Target, a glutamyl-tRNA amidotransferase sequence from the Patescibacteria group: MSLFETIKSDAIKALKERDKFKYESLKFLIAALQNKEIEKQAKAGLSAVLTEEEIVQAILSEMKKRKESIDGYEKAQRQDSADQEKKELEIISQYAPKQLTESEIETELKTLIALLGSVETNVLMKKCAEAFRGRADMGVVSKMVRELSK

Starting design, a 67-residue minibinder: QRRRNRGLSRRERLIERAFRYFFADVADFFNDLRDVYGDDDDDALPAFRRFYRRDFRQFVRAVRRLL

Predicted starting complex, target first:
Amino acid sequence: MSLFETIKSDAIKALKERDKFKYESLKFLIAALQNKEIEKQAKAGLSAVLTEEEIVQAILSEMKKRKESIDGYEKAQRQDSADQEKKELEIISQYAPKQLTESEIETELKTLIALLGSVETNVLMKKCAEAFRGRADMGVVSKMVRELSK
Amino acid sequence: QRRRNRGLSRRERLIERAFRYFFADVADFFNDLRDVYGDDDDDALPAFRRFYRRDFRQFVRAVRRLL
């Protein structure tokens, strides 16, 4: 069962269990994924569908939006709204791969560098993209590569 | 003669699809509300408003990217 199908199935389960907030959160996530699929179809053809990687990236994008909303609400002293966003974030994050902490990224990066030895920065970054796919912010990885390389 | 009538362009088809999805989303959510909240639940209308506002915003954004 694809990740998108799993999310749809969980929304149906939330409906049957009368879990109002989970149902609402998942229905919105499904709508967001469908709109991403429309965007792909504009570029890749009317029959295009999201790949599993594209679904994960869309979920990560939605999580980032929730985090930005939380920050905005807290700065505006609208804690009730921030708490609602935090609950939604917790629900949708269950469908994303576990994200590595900076410490975990550093540890895995140092191991990868030791394994690869002396290589060009572009080769290292390509290997990092493969190793960290979906588990880490590639901006953080890139910054760390620059710091460790000199 | 006016022989410029054609079927929908690709962009027009995708805009139409986006409209169809939006209306389906709204209708489905409204119908599902009765199953989740019941007919007399005070939380149903606020829930519909939250979903509609967020779904409409995404829909407008999707259409803009197609134009």

The site is mostly helical, running from target L15 through Y23, E24, K27 and F28 to I38, Q41 and A42, with L46 in a loop and R66 and E88 nearby. The binder meets it with two helices and the loop between them. All the structures and binding outcomes here come from prediction, and none has been measured. Each candidate changes the current lead, which at first is the starting design.

## Candidate 1: L33->I

Versus the starting design, L33->I is predicted to bind better. Neither side chain makes steady target contact from this spot in the binder's first helix, though binder D43 now rests against target K20. The branched isoleucine may subtly reposition the neighbouring loop. This becomes the current lead.

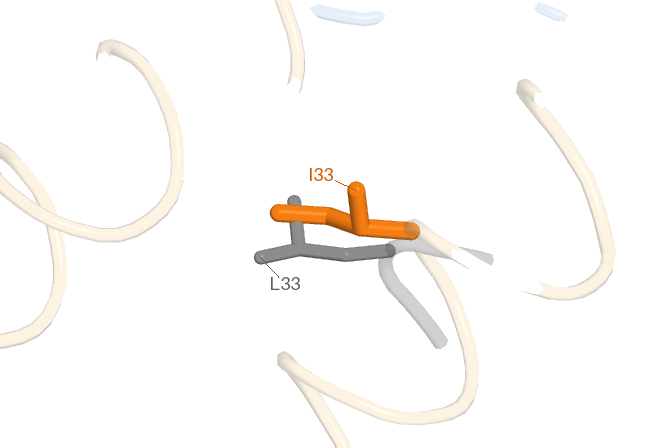
L33->I, with no target residue near enough to draw; close-ups show old side chains in gray, new ones in orange and target residues in blue. Only one of the repeated predictions is pictured each time, with dashes for its possible hydrogen bonds; only those that persist from model to model count as bonds in the text.

## Candidate 2: F51->D

The calculations indicate that F51->D strongly disfavors complex formation. In the second helix, F51 lies against target K27, whereas aspartate finds no steady partner. Binder D25 gains a salt bridge to K27, but binder F29 and D32 lose packing against target E24 and Y23. A short, charged side chain probably cannot replace the ring's broad nonpolar surface. F51 stays.

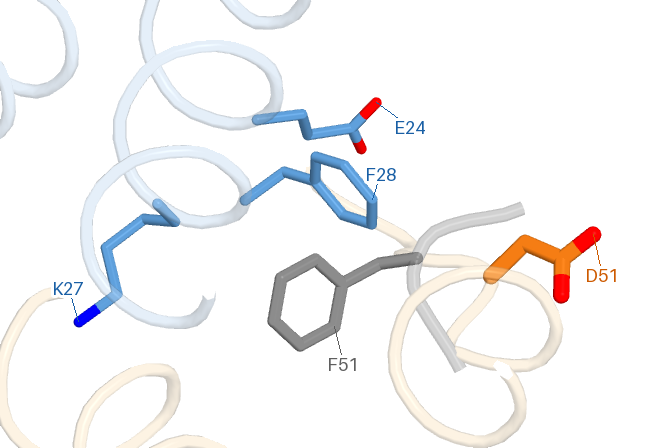
F51->D beside target E24, K27 and F28.

## Candidate 3: R17->L, D25->I, Q58->E

With R17->L, D25->I and Q58->E, the binder is expected to grip far worse, and no reliable complex emerges. In the lead, R17 touches target I38 and hydrogen bonds to Q41 and the L46 backbone. Binder D25 grazes target A31 and Q34, while binder Q58 sits on target F28 and A32. This candidate alone cannot assign blame, and all three changes are dropped.

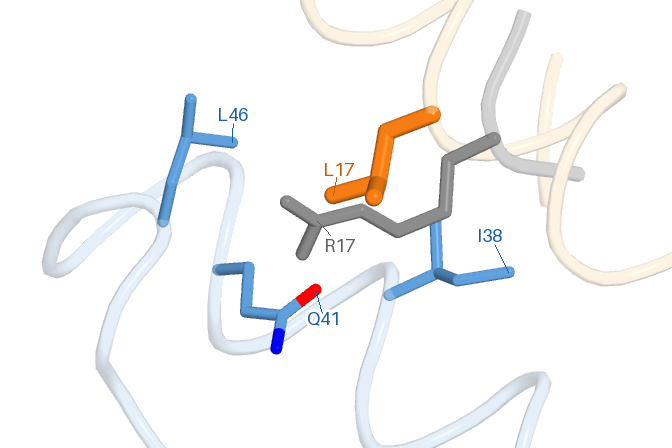
R17->L with target I38, Q41 and L46.

## Candidate 4: R54->F

R54->F is worth a look because it severely impairs predicted binding. R54, in the second helix, leans on target F28 and forms a salt bridge with E88, despite the like charge of target R66 nearby. Phenylalanine might suit F28 but cannot pair with E88, which may be why no convincing placement is found. The lead is unchanged.

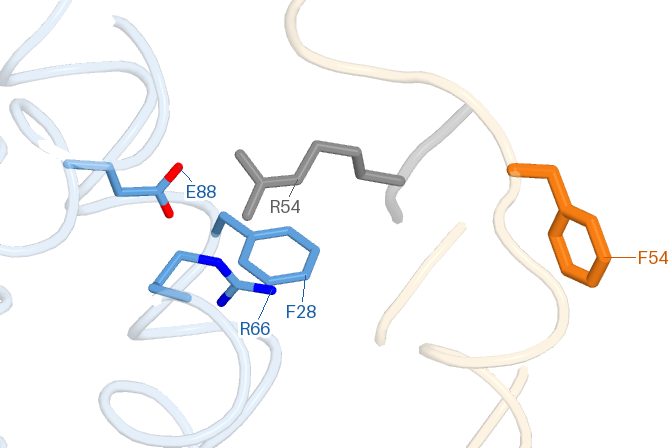
R54->F laid onto the earlier design's pose, with target F28, R66 and E88.

## Candidate 5: D28->S

The modelled consequence of D28->S is preserved binding. The first-helix aspartate only brushes target Y23 and K27, and serine makes a hydrogen bond to K27. That bond brings no clear benefit, so the lead keeps D28.

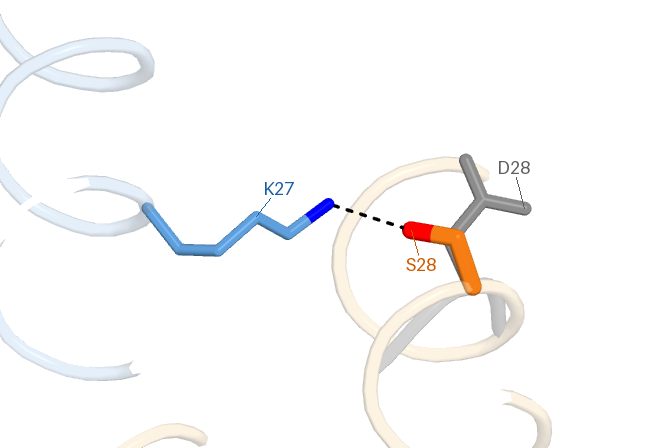
D28->S next to target K27.

## Candidate 6: F29->L

Against the current lead, F29->L is predicted to bind far worse. The phenylalanine reaches from the first helix to target Y23 and E24, and the leucine version has no dependable pose. Leucine is also hydrophobic, so the ring's size and flat shape probably matter. F29 stays.

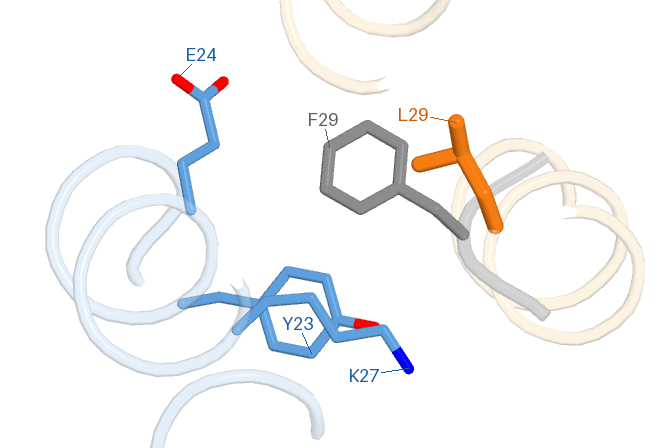
F29->L with target Y23, E24 and K27.

## Candidate 7: R17->L

The calculations indicate that R17->L on its own strongly disfavors complex formation, leaving the binder without a credible pose. Leucine could cover target I38, but cannot donate arginine's hydrogen bonds to target Q41 and the L46 backbone. This change would suffice to explain candidate 3, although it does not clear the other two. R17 stays.

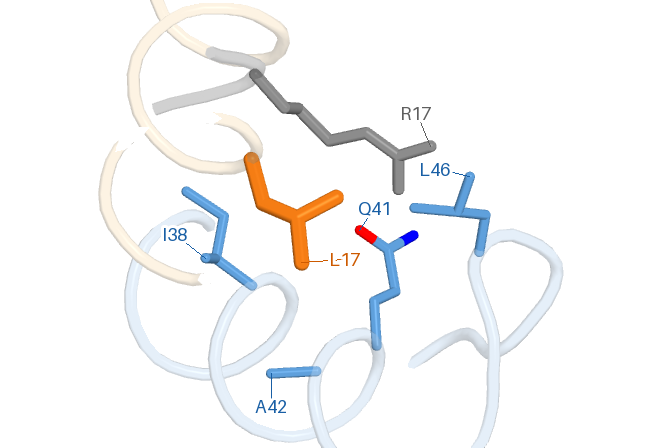
R17->L among target I38, Q41, A42 and L46.

## Candidate 8: L66->M

With L66->M, the modelled grip is far worse. Both side chains, at the end of the second helix, contact target I38. Elsewhere, binder R17 loses its packing on I38 and binder Y21 loses target Q34, while binder R10 gains a hydrogen bond to the target Q41 backbone. The longer methionine may nudge the first helix out of place. L66 stays.

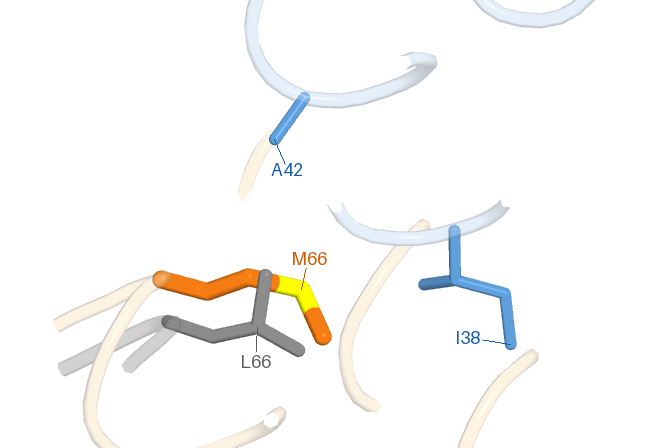
L66->M near target I38 and A42.

## Candidate 9: Y37->P, Q58->N, A62->L

The combination of Y37->P, Q58->N and A62->L greatly improves predicted binding. In the second helix, A62 reached only target N35, whereas leucine spans N35, I38 and E39. The shorter N58 trades packing on target F28 and A32 for light contact with F28 and N35.

In the loop, Y37 packed against target K20 and hydrogen bonded to its backbone, while proline sits on target R18. Binder I33 and V36 now meet K20, but binder D41 loses its salt bridge there, and V36 loses contact with target L15 and a backbone hydrogen bond to R18. Better filling by leucine and a stiffer loop are both plausible causes, but neither is isolated. All three changes enter the lead.

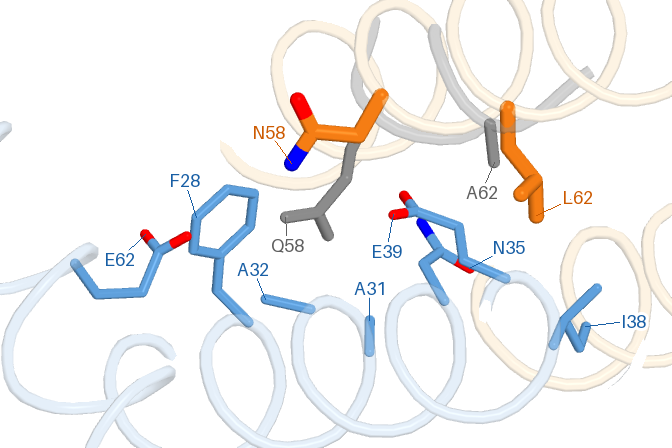
Q58->N and A62->L facing target F28, A31, A32, N35, I38, E39 and E62.

## Candidate 10: R11->K

The expected consequence of R11->K is essentially unchanged binding. Neither residue holds a steady target contact from this first-helix position, and the positive charge is retained. The lead keeps R11.

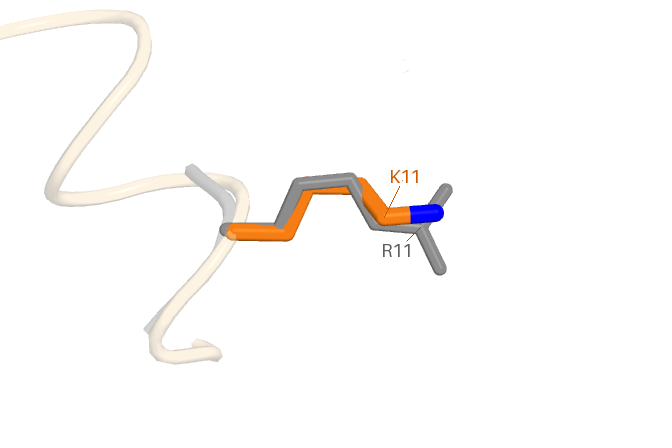
R11->K, with no target residue close enough to show.

## Candidate 11: R54->L

Compared with the current lead, R54->L is predicted to bind far worse. Leucine keeps the contact with target F28 and removes the like charge near target R66, but gives up the salt bridge to E88. Taken with R54->F, this suggests that hydrophobic contact cannot make up for that charge pair. R54 stays.

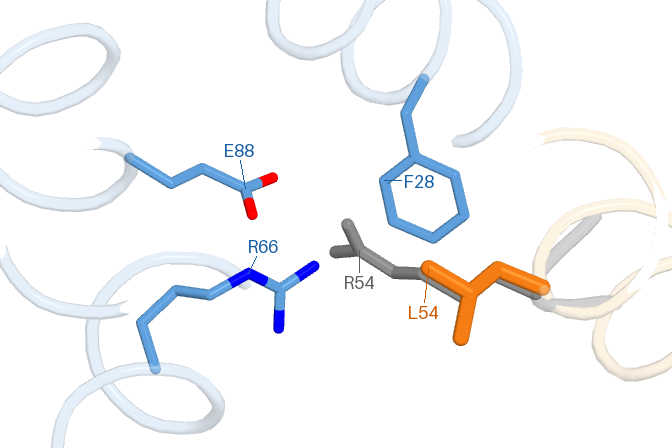
R54->L with target F28, R66 and E88.

## Candidate 12: A18->Y, R50->K, L62->Y

The calculations indicate that A18->Y, R50->K and L62->Y together strongly disfavor complex formation, with no trustworthy pose. In the lead, A18 just reaches target I38, R50 pairs with target E24, and L62 covers target N35, I38 and E39. Two tyrosines might overcrowd I38, or lysine might pair less well with E24. The causes cannot be separated, and none of the changes is kept.

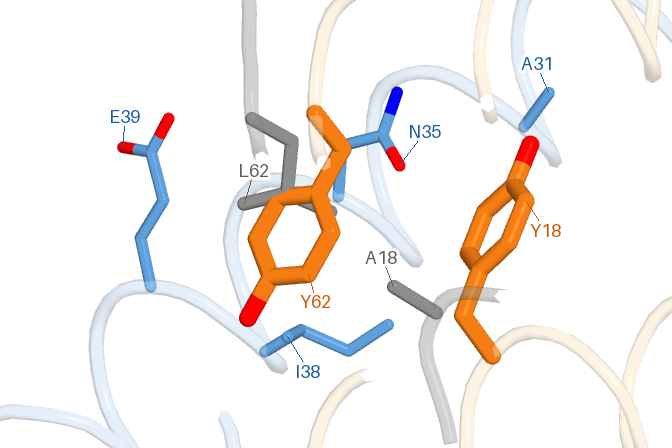
L62->Y and A18->Y around target A31, N35, I38 and E39.

## Candidate 13: L14->F, F29->Y, D43->E

With L14->F, F29->Y and D43->E, the binder is expected to grip far worse and has no settled placement. L14 nestles among target I38, Q41, A42 and L46, F29 lies on target Y23, E24 and K27, and D43 skims target K20. Extra bulk at either packed position could be responsible, though that is not isolated. The lead stands.

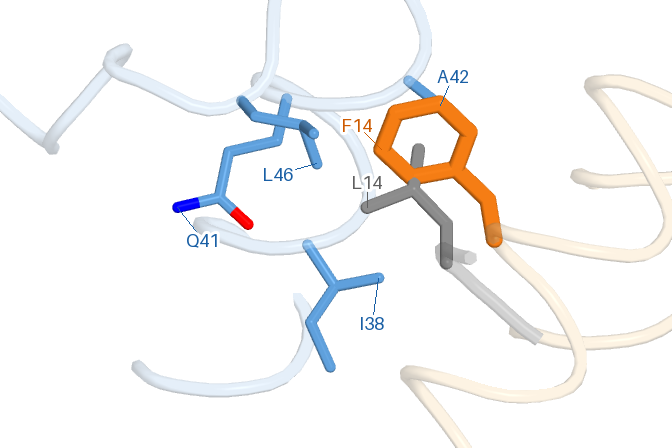
L14->F among target I38, Q41, A42 and L46.

## Candidate 14: D32->E

D32->E is instructive because it hardly moves predicted binding. Either acid, late in the first helix, packs against target L15 and Y23 and hydrogen bonds to Y23. There appears to be room for the extra methylene, but the lead keeps D32.

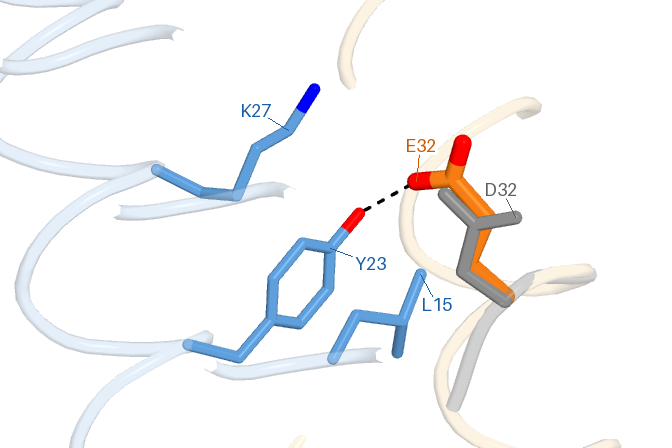
D32->E with target L15, Y23 and K27.

## Candidate 15: D55->T

The predicted consequence of D55->T is strengthened binding. The second-helix aspartate grazes target F28 and A31, and threonine grazes only F28, so new contacts do not explain the gain. Removing a charge beside a nonpolar patch may lower the cost of shedding water. T55 joins the lead.

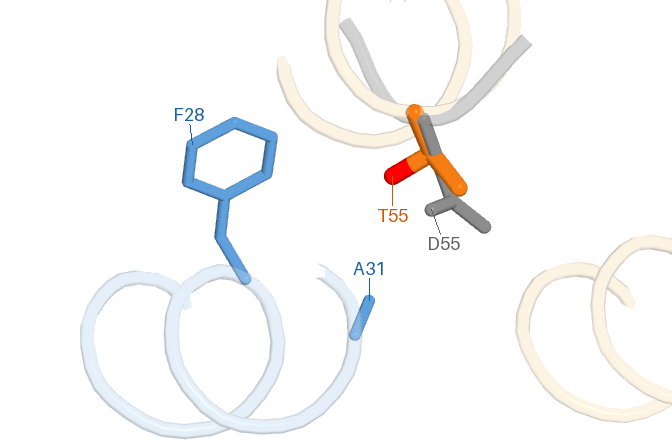
D55->T beside target F28 and A31.

## Candidate 16: L14->N, R17->F, F29->K

Versus the current lead, the set L14->N, R17->F and F29->K is predicted to bind far worse, with no reliable complex. It puts polar groups where L14 meets target I38 and L46 and where F29 meets target Y23. It also removes R17's hydrogen bonds to target Q41 and L46. Earlier single changes make positions 17 and 29 likely culprits, and the set is discarded.

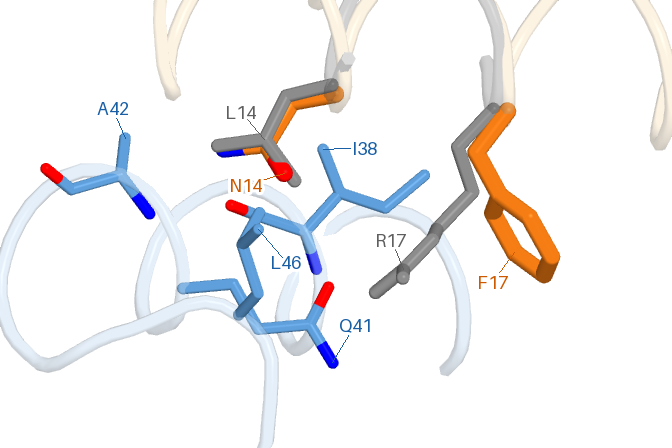
R17->F and L14->N laid onto the earlier design's pose, with target I38, Q41, A42 and L46.

## Candidate 17: R65->N

The calculations indicate that R65->N is about neutral toward complex formation. The second-helix arginine forms a salt bridge with target E39, which asparagine only brushes. That bridge seems dispensable, perhaps because water competes for it. The lead keeps R65.

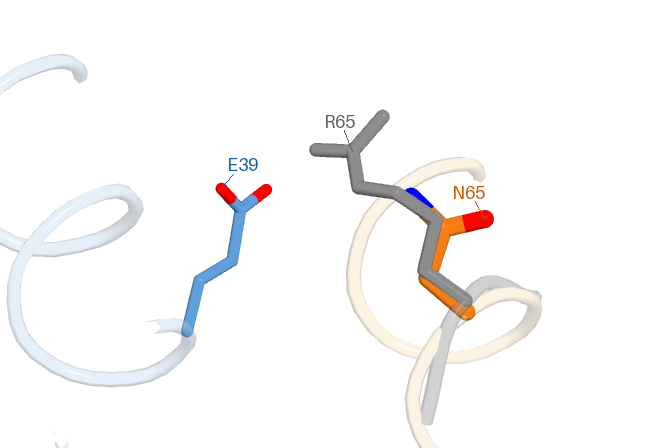
R65->N next to target E39.

## Candidate 18: N5->F, R11->K, L66->I

With N5->F, R11->K and L66->I, the modelled grip is about the same. Binder positions 5 and 11 make no steady target contact before or after, and I66 touches target I38 more lightly than leucine does. Full contact there may matter less than avoiding the shift seen with methionine. The lead is unchanged.

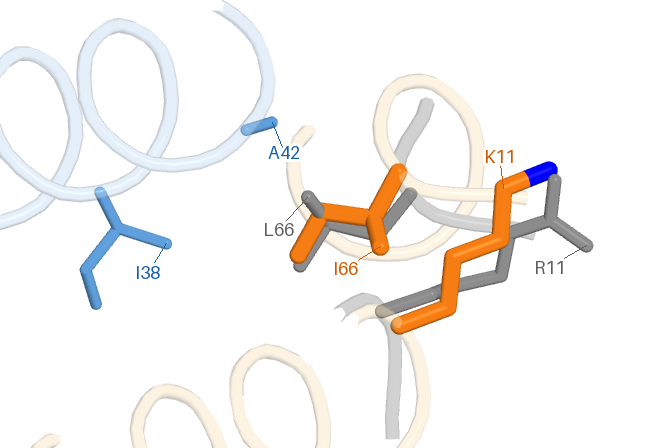
L66->I and R11->K, with target I38 and A42.

## Candidate 19: L14->A

L14->A is worth a look because it leaves predicted binding about where it was. Leucine touches target I38, Q41, A42 and L46, while alanine keeps only A42, and binder L66 also loses target I38. Binder R10 may compensate: it gains packing on target Q41 and G45 and moves its hydrogen bond from the A42 backbone to that of K43. The lead keeps L14.

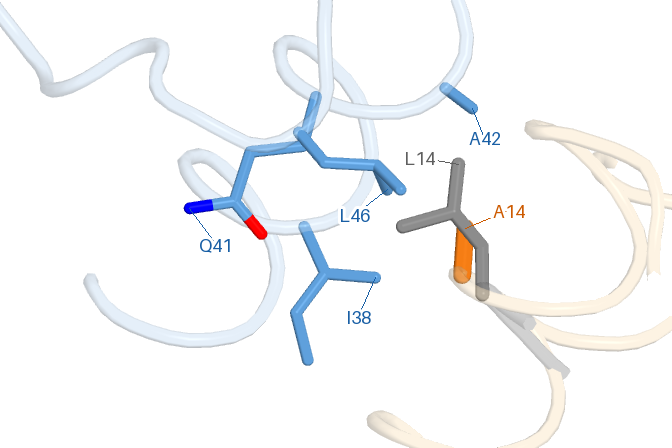
L14->A among target I38, Q41, A42 and L46.

## What this target wants

The best design is candidate 15, carrying L33->I, Y37->P, D55->T, Q58->N and A62->L. It is predicted to bind far better than the start, with a confidently modelled interface.

Its sequence: QRRRNRGLSRRERLIERAFRYFFADVADFFNDIRDVPGDDDDDALPAFRRFYRRTFRNFVRLVRRLL

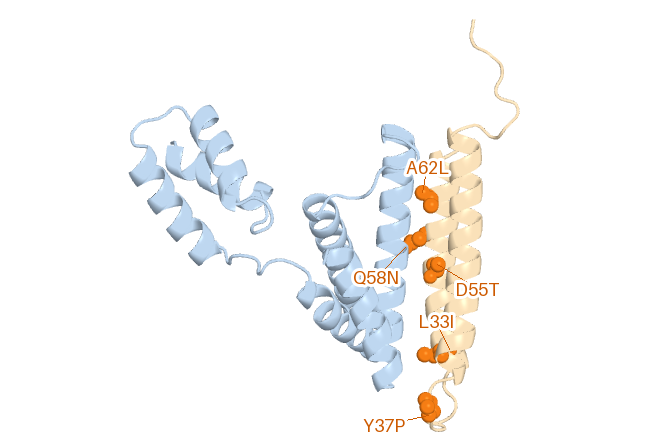
The final complex, with the target pale blue, the binder pale orange and side chains that differ from the start as orange spheres.

The predictions favor two binder arginines: R17, hydrogen bonding to target Q41 and the L46 backbone, and R54, pairing with target E88. They also favor phenylalanines at binder 29 and 51, covering target Y23, E24, K27 and F28. Isoleucine at binder 33 and uncharged threonine at 55 each help. Binder P37, N58 and L62 are favored as a set, with the leucine lying across target N35, I38 and E39.

The models tolerate binder A14, S28, E32 and N65 individually, so not every visible contact is essential. They argue against hydrophobic replacements for R17 or R54, leucine at 29, aspartate at 51 and methionine at 66. Larger rings at binder 14, 18, 29 and 62 also deserve caution, although they fared poorly only in combinations.